# Shaping a helical minibinder against a STAS domain

We start with a helical minibinder of 87 residues, set against a STAS domain-containing protein from Oleispira, possibly just one domain of it.

The target sequence: MSEGHQVECGERMTIEKVESLYSQLESALLEHGKIELIADRVQQCDTASLQLIVNLLKASKQQGHSVIWIKPSQAIINVAELLGLIEPLELTQHIVR

The starting design: SVSEEERKRIYELGKKEGIKDLMIELFLSFFMIPNPEILYDTVKKVVRYKKKYGKFLKKMIELVEDESLKKSKEVIKKAVEEVEKEQ

The two are predicted to dock like this:
């Protein structure tokens, strides 16, 4: 399977849910060098949540850690594209066309 | 940009008001959102989630003096005030 620690994003990546998700990711980064974001079930996301993930990705790179997307849903891709966050979210390889 | 002294004061304010560091970093990242319509909508959703975030944001923007951020500060203030009218 994969070498990284997997974290489930769930069905909603919204400000109400993302504080808990971010806490999980912070804890995982302290214990693991590679985190895999399992995002195939995400049906809904908002700007604040995606910006928090951008901040996480930046911090992890500065610490030499790796955080990658696993099967990011179309909902994530669509919102990231509308907000101009594809590149900061490192979703470029997940764009169809 | 937000100076190191300003960041320190903003974090001290956050600790006093019970705002976690991750939310402080999110709020600071609002100054990096170039599209004012996106910034406005984002702030409104955050303030609707918890009123204390709106109170914090109004104080945070007062601690930031950089003239290049004046428009962002105005957008943040307007978004907070709009949600506060909704009660």
């Amino acid at each position: 399977m994969s070498e990284g620690h997997q974290v489930e994003c769930g069905e909603r990546m919204t400000i109400e849910k993302v504080e808990s998700l971010y806490s999980q990711l912070e804890s995982a980064l302290l214990e693991h060098g590679k985190i895999e974001l399992i995002a195939d079930r995400v049906q809904q996301c908002d700007t604040a949540s995606l910006q928090l993930i951008v901040n996480l990705l930046k911090a992890s790179k500065q610490q030499g850690h790796s955080v990658i997307w696993i099967k990011p849903s179309q909902a994530i891709i669509n919102v990231a594209e509308l907000l101009g966050l594809i590149e900061p979210l490192e979703l470029t390889q997940h764009i169809v066309r | 940009s937000v100076s190191e002294e300003e960041r320190k004061r903003i974090y001290e304010l956050g600790k006093k008001e019970g705002i976690k560091d991750l939310m402080i970093e999110l709020f600071l990242s609002f100054f990096m959102i170039p599209n004012p319509e996106i910034l406005y909508d984002t702030v409104k959703k955050v303030v609707r989630y918890k009123k204390k975030y709106g109170k914090f944001l109004k104080k945070m923007i007062e601690l930031v003096e950089d003239e290049s951020l004046k428009k962002s500060k105005e957008v943040i203030k307007k978004a907070v005030e709009e949600v506060e009218k909704e009660q």

The binder sits against a mostly helical surface. From its helix 2, L22 lies on target Y22 and L52, M23 on E19, S29 on Q51, and L26 on A48, Q51 and L52. From helix 3, I38 meets target L83, T42 meets T47 and A48, and Y49 covers I15, E16 and E19. Target E19 also takes hydrogen bonds from binder Y49 and Y53 and forms a salt bridge with binder K50.

Every structure and every change in binding that we discuss is a prediction, with no measurement behind it. Each trial makes substitutions in the binder and is compared with the running best, initially this design.

## Trial 1: Y11→F and K50→W

The complex with the Y11→F, K50→W variant is predicted to hold far less tightly than the running best. Y11, in helix 1, has no lasting contact with the target, whereas K50, in a loop, pairs with target E19. Tryptophan cannot supply that positive charge, which may explain the loss. The variant cannot be placed reliably, though, and either substitution could contribute.

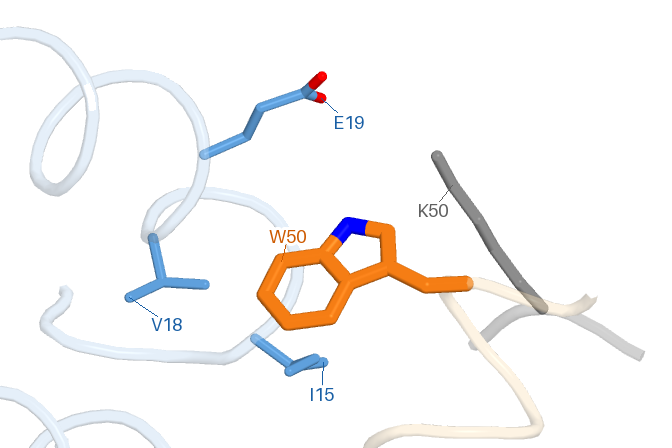
K50→W beside target I15, V18 and E19, with the old side chain in gray, the new one in orange and target residues in blue. Dashes in these pictures mark polar contacts in a single prediction; only those that persist from model to model count as bonds in the text.

## Trial 2: Y49→W

Y49→W weakens predicted binding. The tyrosine in helix 3 lays its ring on target I15, E16 and E19 while hydrogen-bonding to E19. Tryptophan is also aromatic, but it is bulkier and has no hydroxyl. Its variant has no dependable pose, so we can only infer that this spot needs more than just a ring.

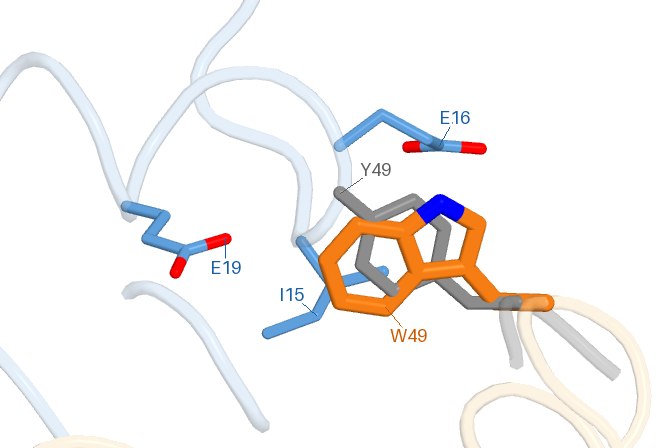
Y49→W with target I15, E16 and E19.

## Trial 3: M23→F and S29→I

The computed outcome of M23→F with S29→I is a large loss of binding. In helix 2, a flexible methionine against target E19 becomes a rigid ring, and a small serine against Q51 becomes branched and nonpolar. Either might fit these polar neighbours poorly, but the variant's position is too uncertain to tell.

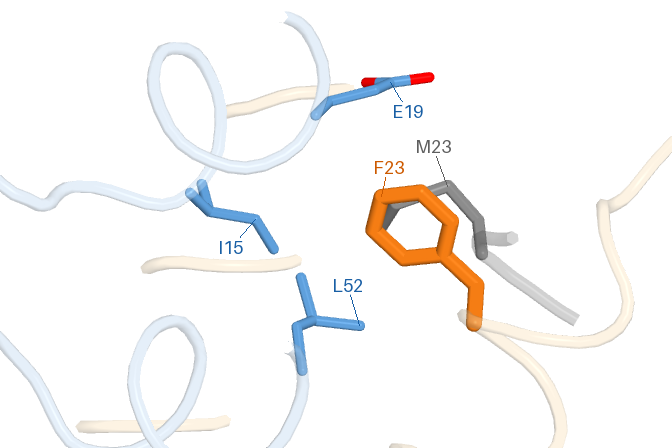
M23→F with target I15, E19 and L52.

## Trial 4: S29→A

The S29→A variant is predicted to bind less tightly than the running best. Alanine rests on target Q51 just as serine does, so the contacts leave the loss unexplained. Since the substitution removes only a hydroxyl, a polar group may be useful here.

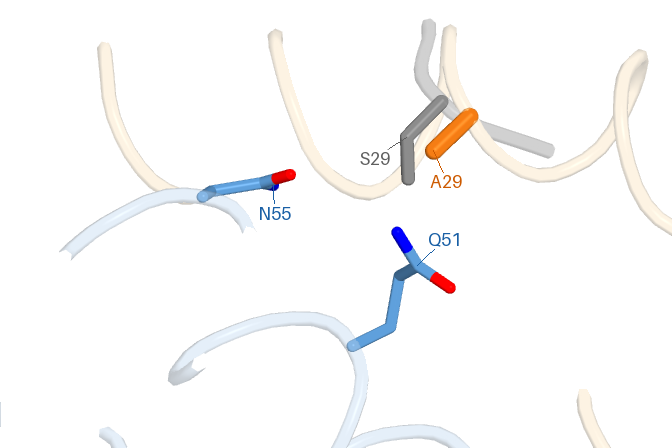
S29→A with target Q51 and N55.

## Trial 5: K45→Y

K45→Y sharply weakens modelled binding. This helix 3 lysine only grazes target I15, yet with tyrosine there is no convincing arrangement of the complex. Perhaps the ring is awkward here, or the positive charge helps near the target's acidic residues.

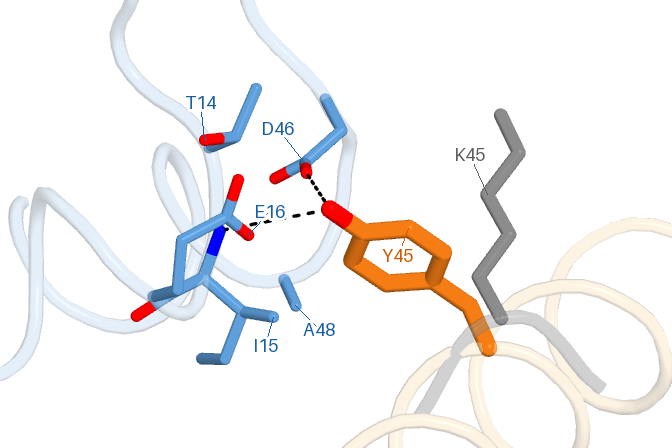
K45→Y with target I15, E16 and D46.

## Trial 6: I33→L and K45→R

The predicted outcome of I33→L with K45→R is a gain in binding. In a binder loop, I33 has no consistent contact, while leucine, branching farther from the backbone, settles against target T47. Arginine keeps the charge at 45 and lightly touches target D46 as well as I15. The new packing is a plausible cause, although we cannot separate the substitutions. Both enter the running best.

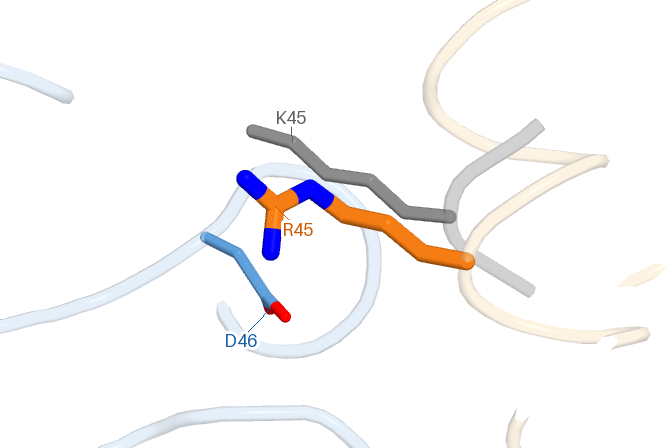
K45→R with target D46.

## Trial 7: I38→L, T42→Y and Y53→H

With I38→L, T42→Y and Y53→H, the complex is expected to be much weaker than the running best, and its geometry is uncertain. In helix 3, I38 lies on target T47 and L83, and T42 on T47 and A48. Tyrosine may be too large to replace that threonine. Histidine, being shorter than Y53 in helix 4, may also miss the hydrogen bond to target E19.

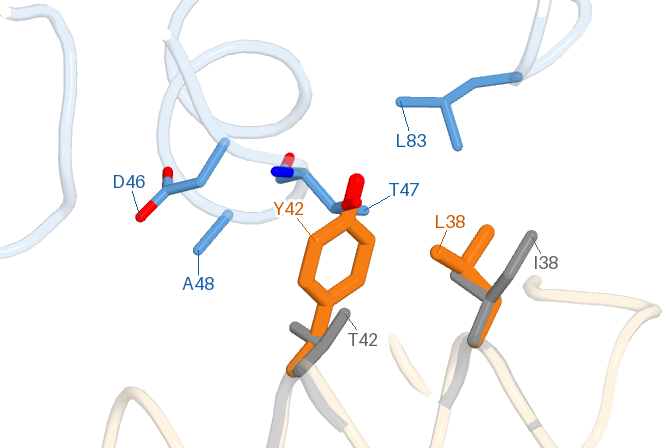
T42→Y and I38→L, laid onto the earlier design's pose, with target D46, T47, A48 and L83.

## Trial 8: E25→Y, S29→G and Y49→A

Together, E25→Y, S29→G and Y49→A greatly weaken predicted binding, and no trustworthy pose emerges. E25, in helix 2, only brushes target N55. Glycine removes the side chain that meets Q51 and tends to loosen helices. Alanine strips away the ring on target I15 and E16, along with the hydroxyl bonded to E19. The loss could have several sources.

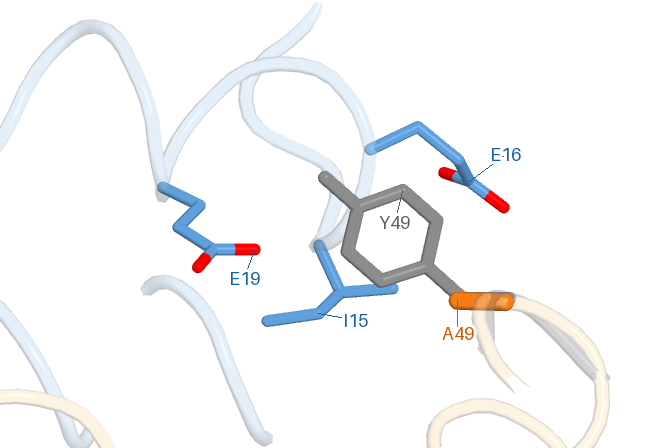
Y49→A, laid onto the earlier design's pose, with target I15, E16 and E19.

## Trial 9: L22→F

The computed outcome of L22→F is a large gain in binding. Leucine in helix 2 lies against target Y22 and L52. Phenylalanine keeps Y22 and trades L52 for E19, and binder Y49 now packs against E19 too. The broad ring probably covers the target's tyrosine and the carbon stretch of its glutamate better than leucine can. This substitution comes alone, so it earns the credit, and we carry it forward.

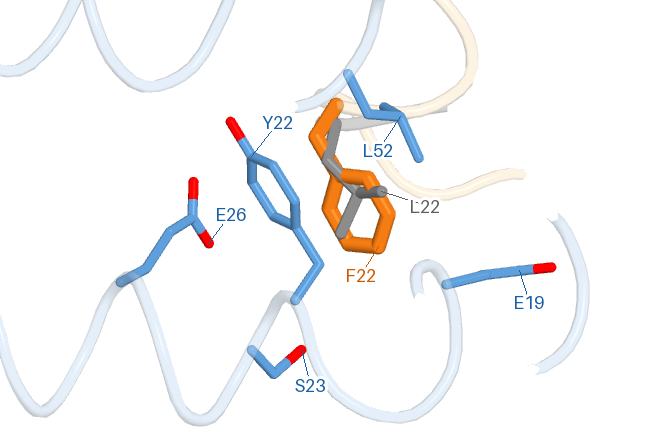
L22→F with target E19, Y22 and L52.

## Trial 10: F22→I, L26→T and I38→T

The F22→I, L26→T, I38→T variant is predicted to bind less tightly than the running best. Isoleucine keeps target Y22 and reaches L52 and N55, but gives up E19. Threonine at 26 loses A48, and threonine at 38 only skims T47 and L83. Elsewhere, binder M23 gains target I15, while E25 packs on N55 and S29 hydrogen-bonds to it. Those additions apparently cannot repay the shrinking of the hydrophobic side chains.

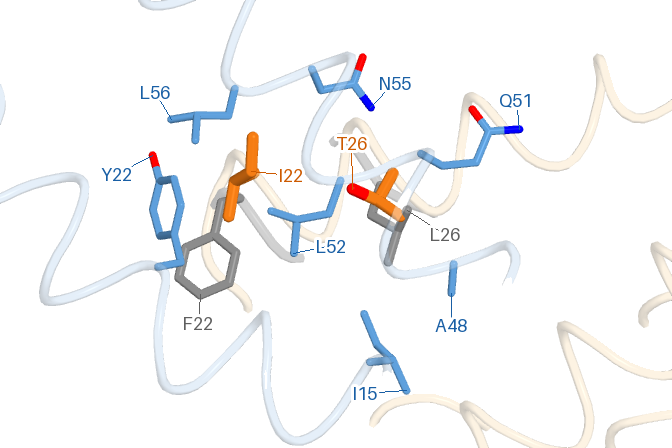
F22→I and L26→T with target Y22, A48, Q51, L52 and N55.

## Trial 11: L26→D

L26→D severely weakens modelled binding. Leucine in helix 2 spans target A48, Q51 and L52, whereas aspartate retains only L52, and binder S29 loses Q51. Binder R45 gains a salt bridge with target D46, yet the design still suffers. A short, charged side chain probably fills this largely nonpolar spot badly and is costly to shield from water.

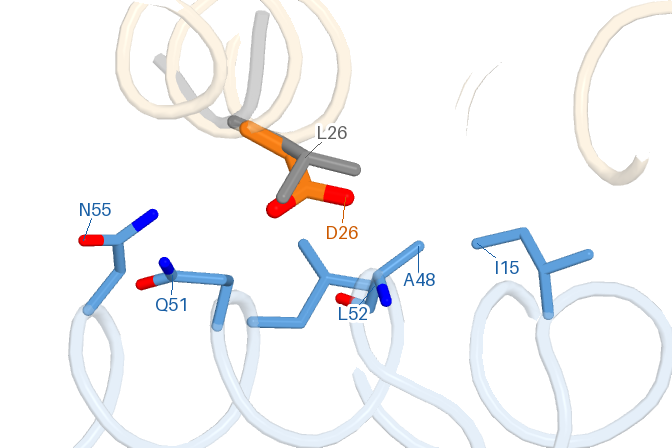
L26→D with target A48, Q51 and L52.

## Trial 12: E25→L, K50→R and Y53→K

The expected outcome of E25→L, K50→R and Y53→K is a steep loss of binding. Leucine now rests on target N55, binder F22 reaches L52, and binder R45 pairs with D46. Around target E19, however, arginine fails to keep the salt bridge of K50. Lysine at 53 forms one instead, replacing the tyrosine's hydrogen bond and packing, and Y49 stops packing there. The particular arrangement around E19 seems to matter more than simply having a charge nearby.

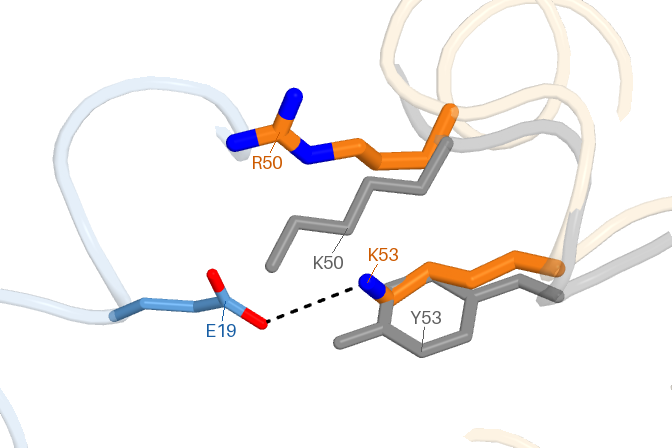
Y53→K and K50→R with target E19.

## Trial 13: F22→L and R45→E

The complex carrying F22→L and R45→E is predicted to be far weaker than the running best. Leucine returns to target Y22 and L52 and lets go of E19, undoing the substitution from trial 9. Glutamate at 45 presses against target D46, bringing like charges together. Both are plausible costs, and we cannot divide the loss between them.

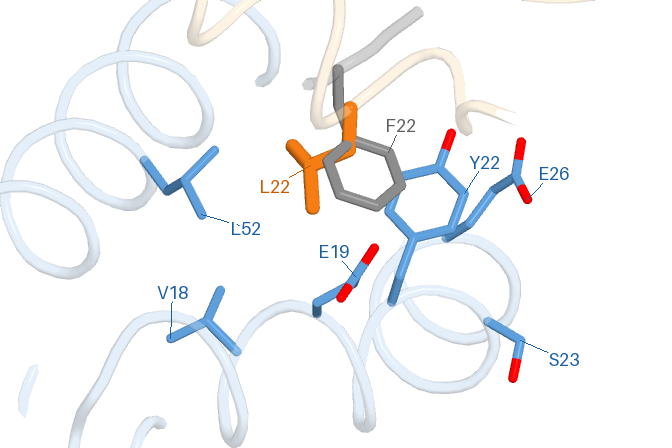
F22→L with target E19, Y22 and L52.

## Trial 14: S29→N, L33→H and R45→K

S29→N, L33→H and R45→K together improve predicted binding. Asparagine keeps the packing on target Q51 and adds hydrogen bonds to Q51 and N55, which suits an amide that can both donate and accept. Histidine touches T47 more lightly than leucine does, the restored lysine grazes I15 and D46, and binder M23 gains I15. The hydrogen bonds are the likeliest explanation, though asparagine is not tested alone. All three substitutions go into the running best.

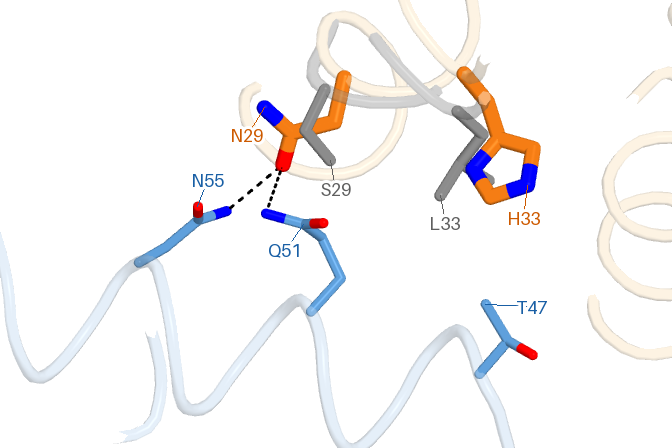
S29→N and L33→H with target T47, Q51 and N55.

## Trial 15: L26→F

The modelled outcome of L26→F is a large loss of binding. The ring keeps target Q51 and L52 but loses A48. Binder N29 loses its packing on Q51 and its hydrogen bond to N55, and M23 shifts from I15 to L52. New contacts from binder H33 to Q51 and K45 to D46 do not rescue it. Phenylalanine is hydrophobic like leucine, so shape is the likely problem.

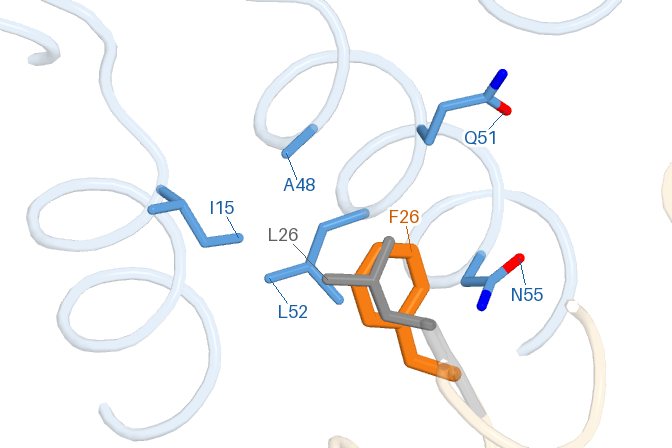
L26→F with target A48, Q51, L52 and N55.

## Trial 16: L26→M, I38→E and Y49→L

The L26→M, I38→E, Y49→L variant is computed to bind far less tightly than the running best. Methionine meets target I15 and A48, leaving Q51 and L52. Glutamate abandons L83 and hovers by T47 and the acidic D46. Leucine at 49 only brushes I15 and E16 and cannot hydrogen-bond to E19. Neighbours rearrange too, with binder N29 losing its bond to N55 and T42 moving from A48 to I15. The damage is probably shared.

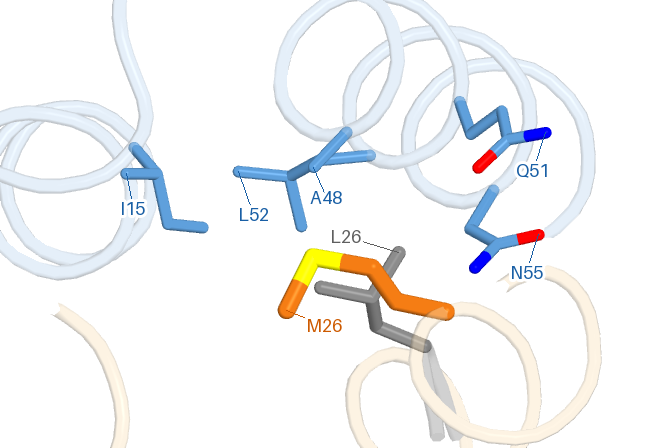
L26→M with target I15, A48, Q51 and L52.

## Trial 17: I38→Y, K45→H and Y49→H

The combination of I38→Y, K45→H and Y49→H weakens predicted binding. Tyrosine at 38 loses target T47 and L83 and finds no stable partner. Histidine at 45 packs against D46 and hydrogen-bonds to it, while histidine at 49 keeps I15 and E16 but loses E19 altogether. The gain at D46 appears too small to offset those losses.

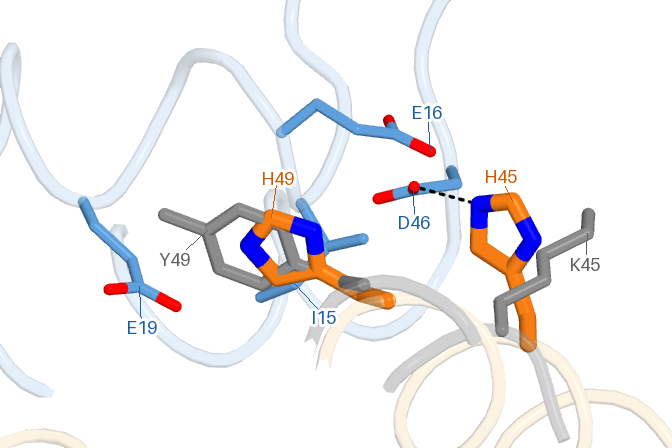
Y49→H and K45→H with target I15, E16, E19 and D46.

## Trial 18: F22→L and Y49→E

The predicted outcome of F22→L with Y49→E is a large loss of binding, with no reliable placement on the target. Both of the rings being replaced lie against target E19. Glutamate at 49 would also bring a negative charge close to target E16 and E19, so lost packing and repulsion may combine.

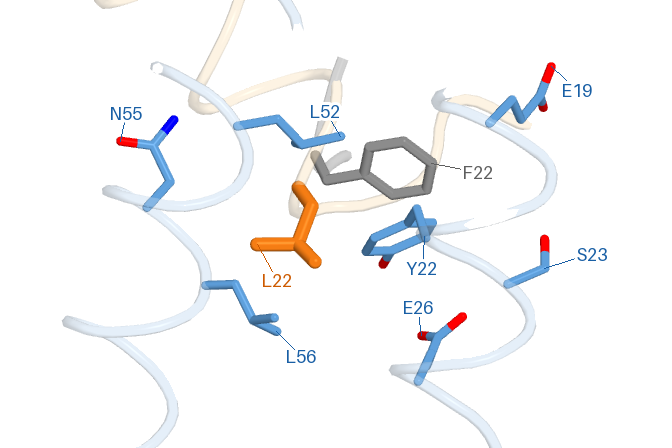
F22→L with target E19, Y22 and L52.

## The final design

The best design overall comes from trial 14: SVSEEERKRIYELGKKEGIKDFMIELFLNFFMHPNPEILYDTVKKVVRYKKKYGKFLKKMIELVEDESLKKSKEVIKKAVEEVEKEQ

It differs from the start by L22→F, S29→N and I33→H, with position 45 back at lysine. It is predicted to bind far better than the starting design, through a confidently modelled interface that also includes a hydrogen bond from binder K20 to target S23.

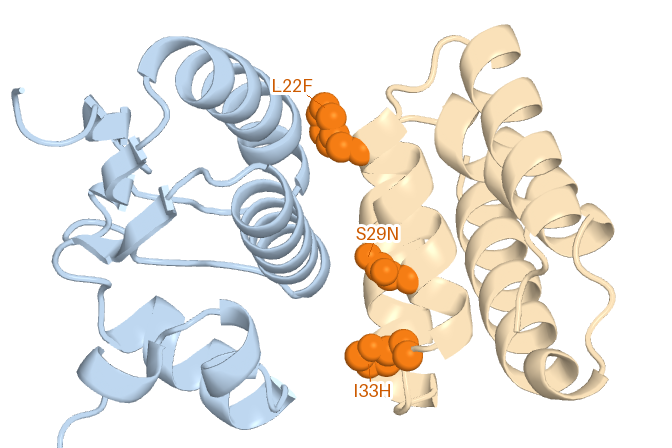
The final complex, with the target in pale blue, the binder in pale orange and the side chains that differ from the start as orange spheres.

## What this target wants

The predictions favor phenylalanine at binder position 22, against target E19 and Y22, and leucine at 26, across A48, Q51 and L52. These have the clearest support from single substitutions. At 29 they favor a polar side chain, with asparagine bonding to target Q51 and N55.

Around target E19, they favor keeping binder Y49, whose ring also covers I15 and E16, together with K50 and Y53. Binder M23 on I15 and E19, I38 on T47 and L83, and a compact T42 on A48 complete the interface. The evidence is softer for all of these except Y49, because they change only in combinations. Lysine or arginine appears to suit position 45, and the preference at 33 remains unclear.

The predictions argue against aspartate or phenylalanine at 26, alanine at 29, tyrosine at 45 and tryptophan at 49. More tentatively, they discourage acidic side chains facing target E16, E19 or D46, and any new contact that comes at the expense of the packing around binder F22, L26 and Y49.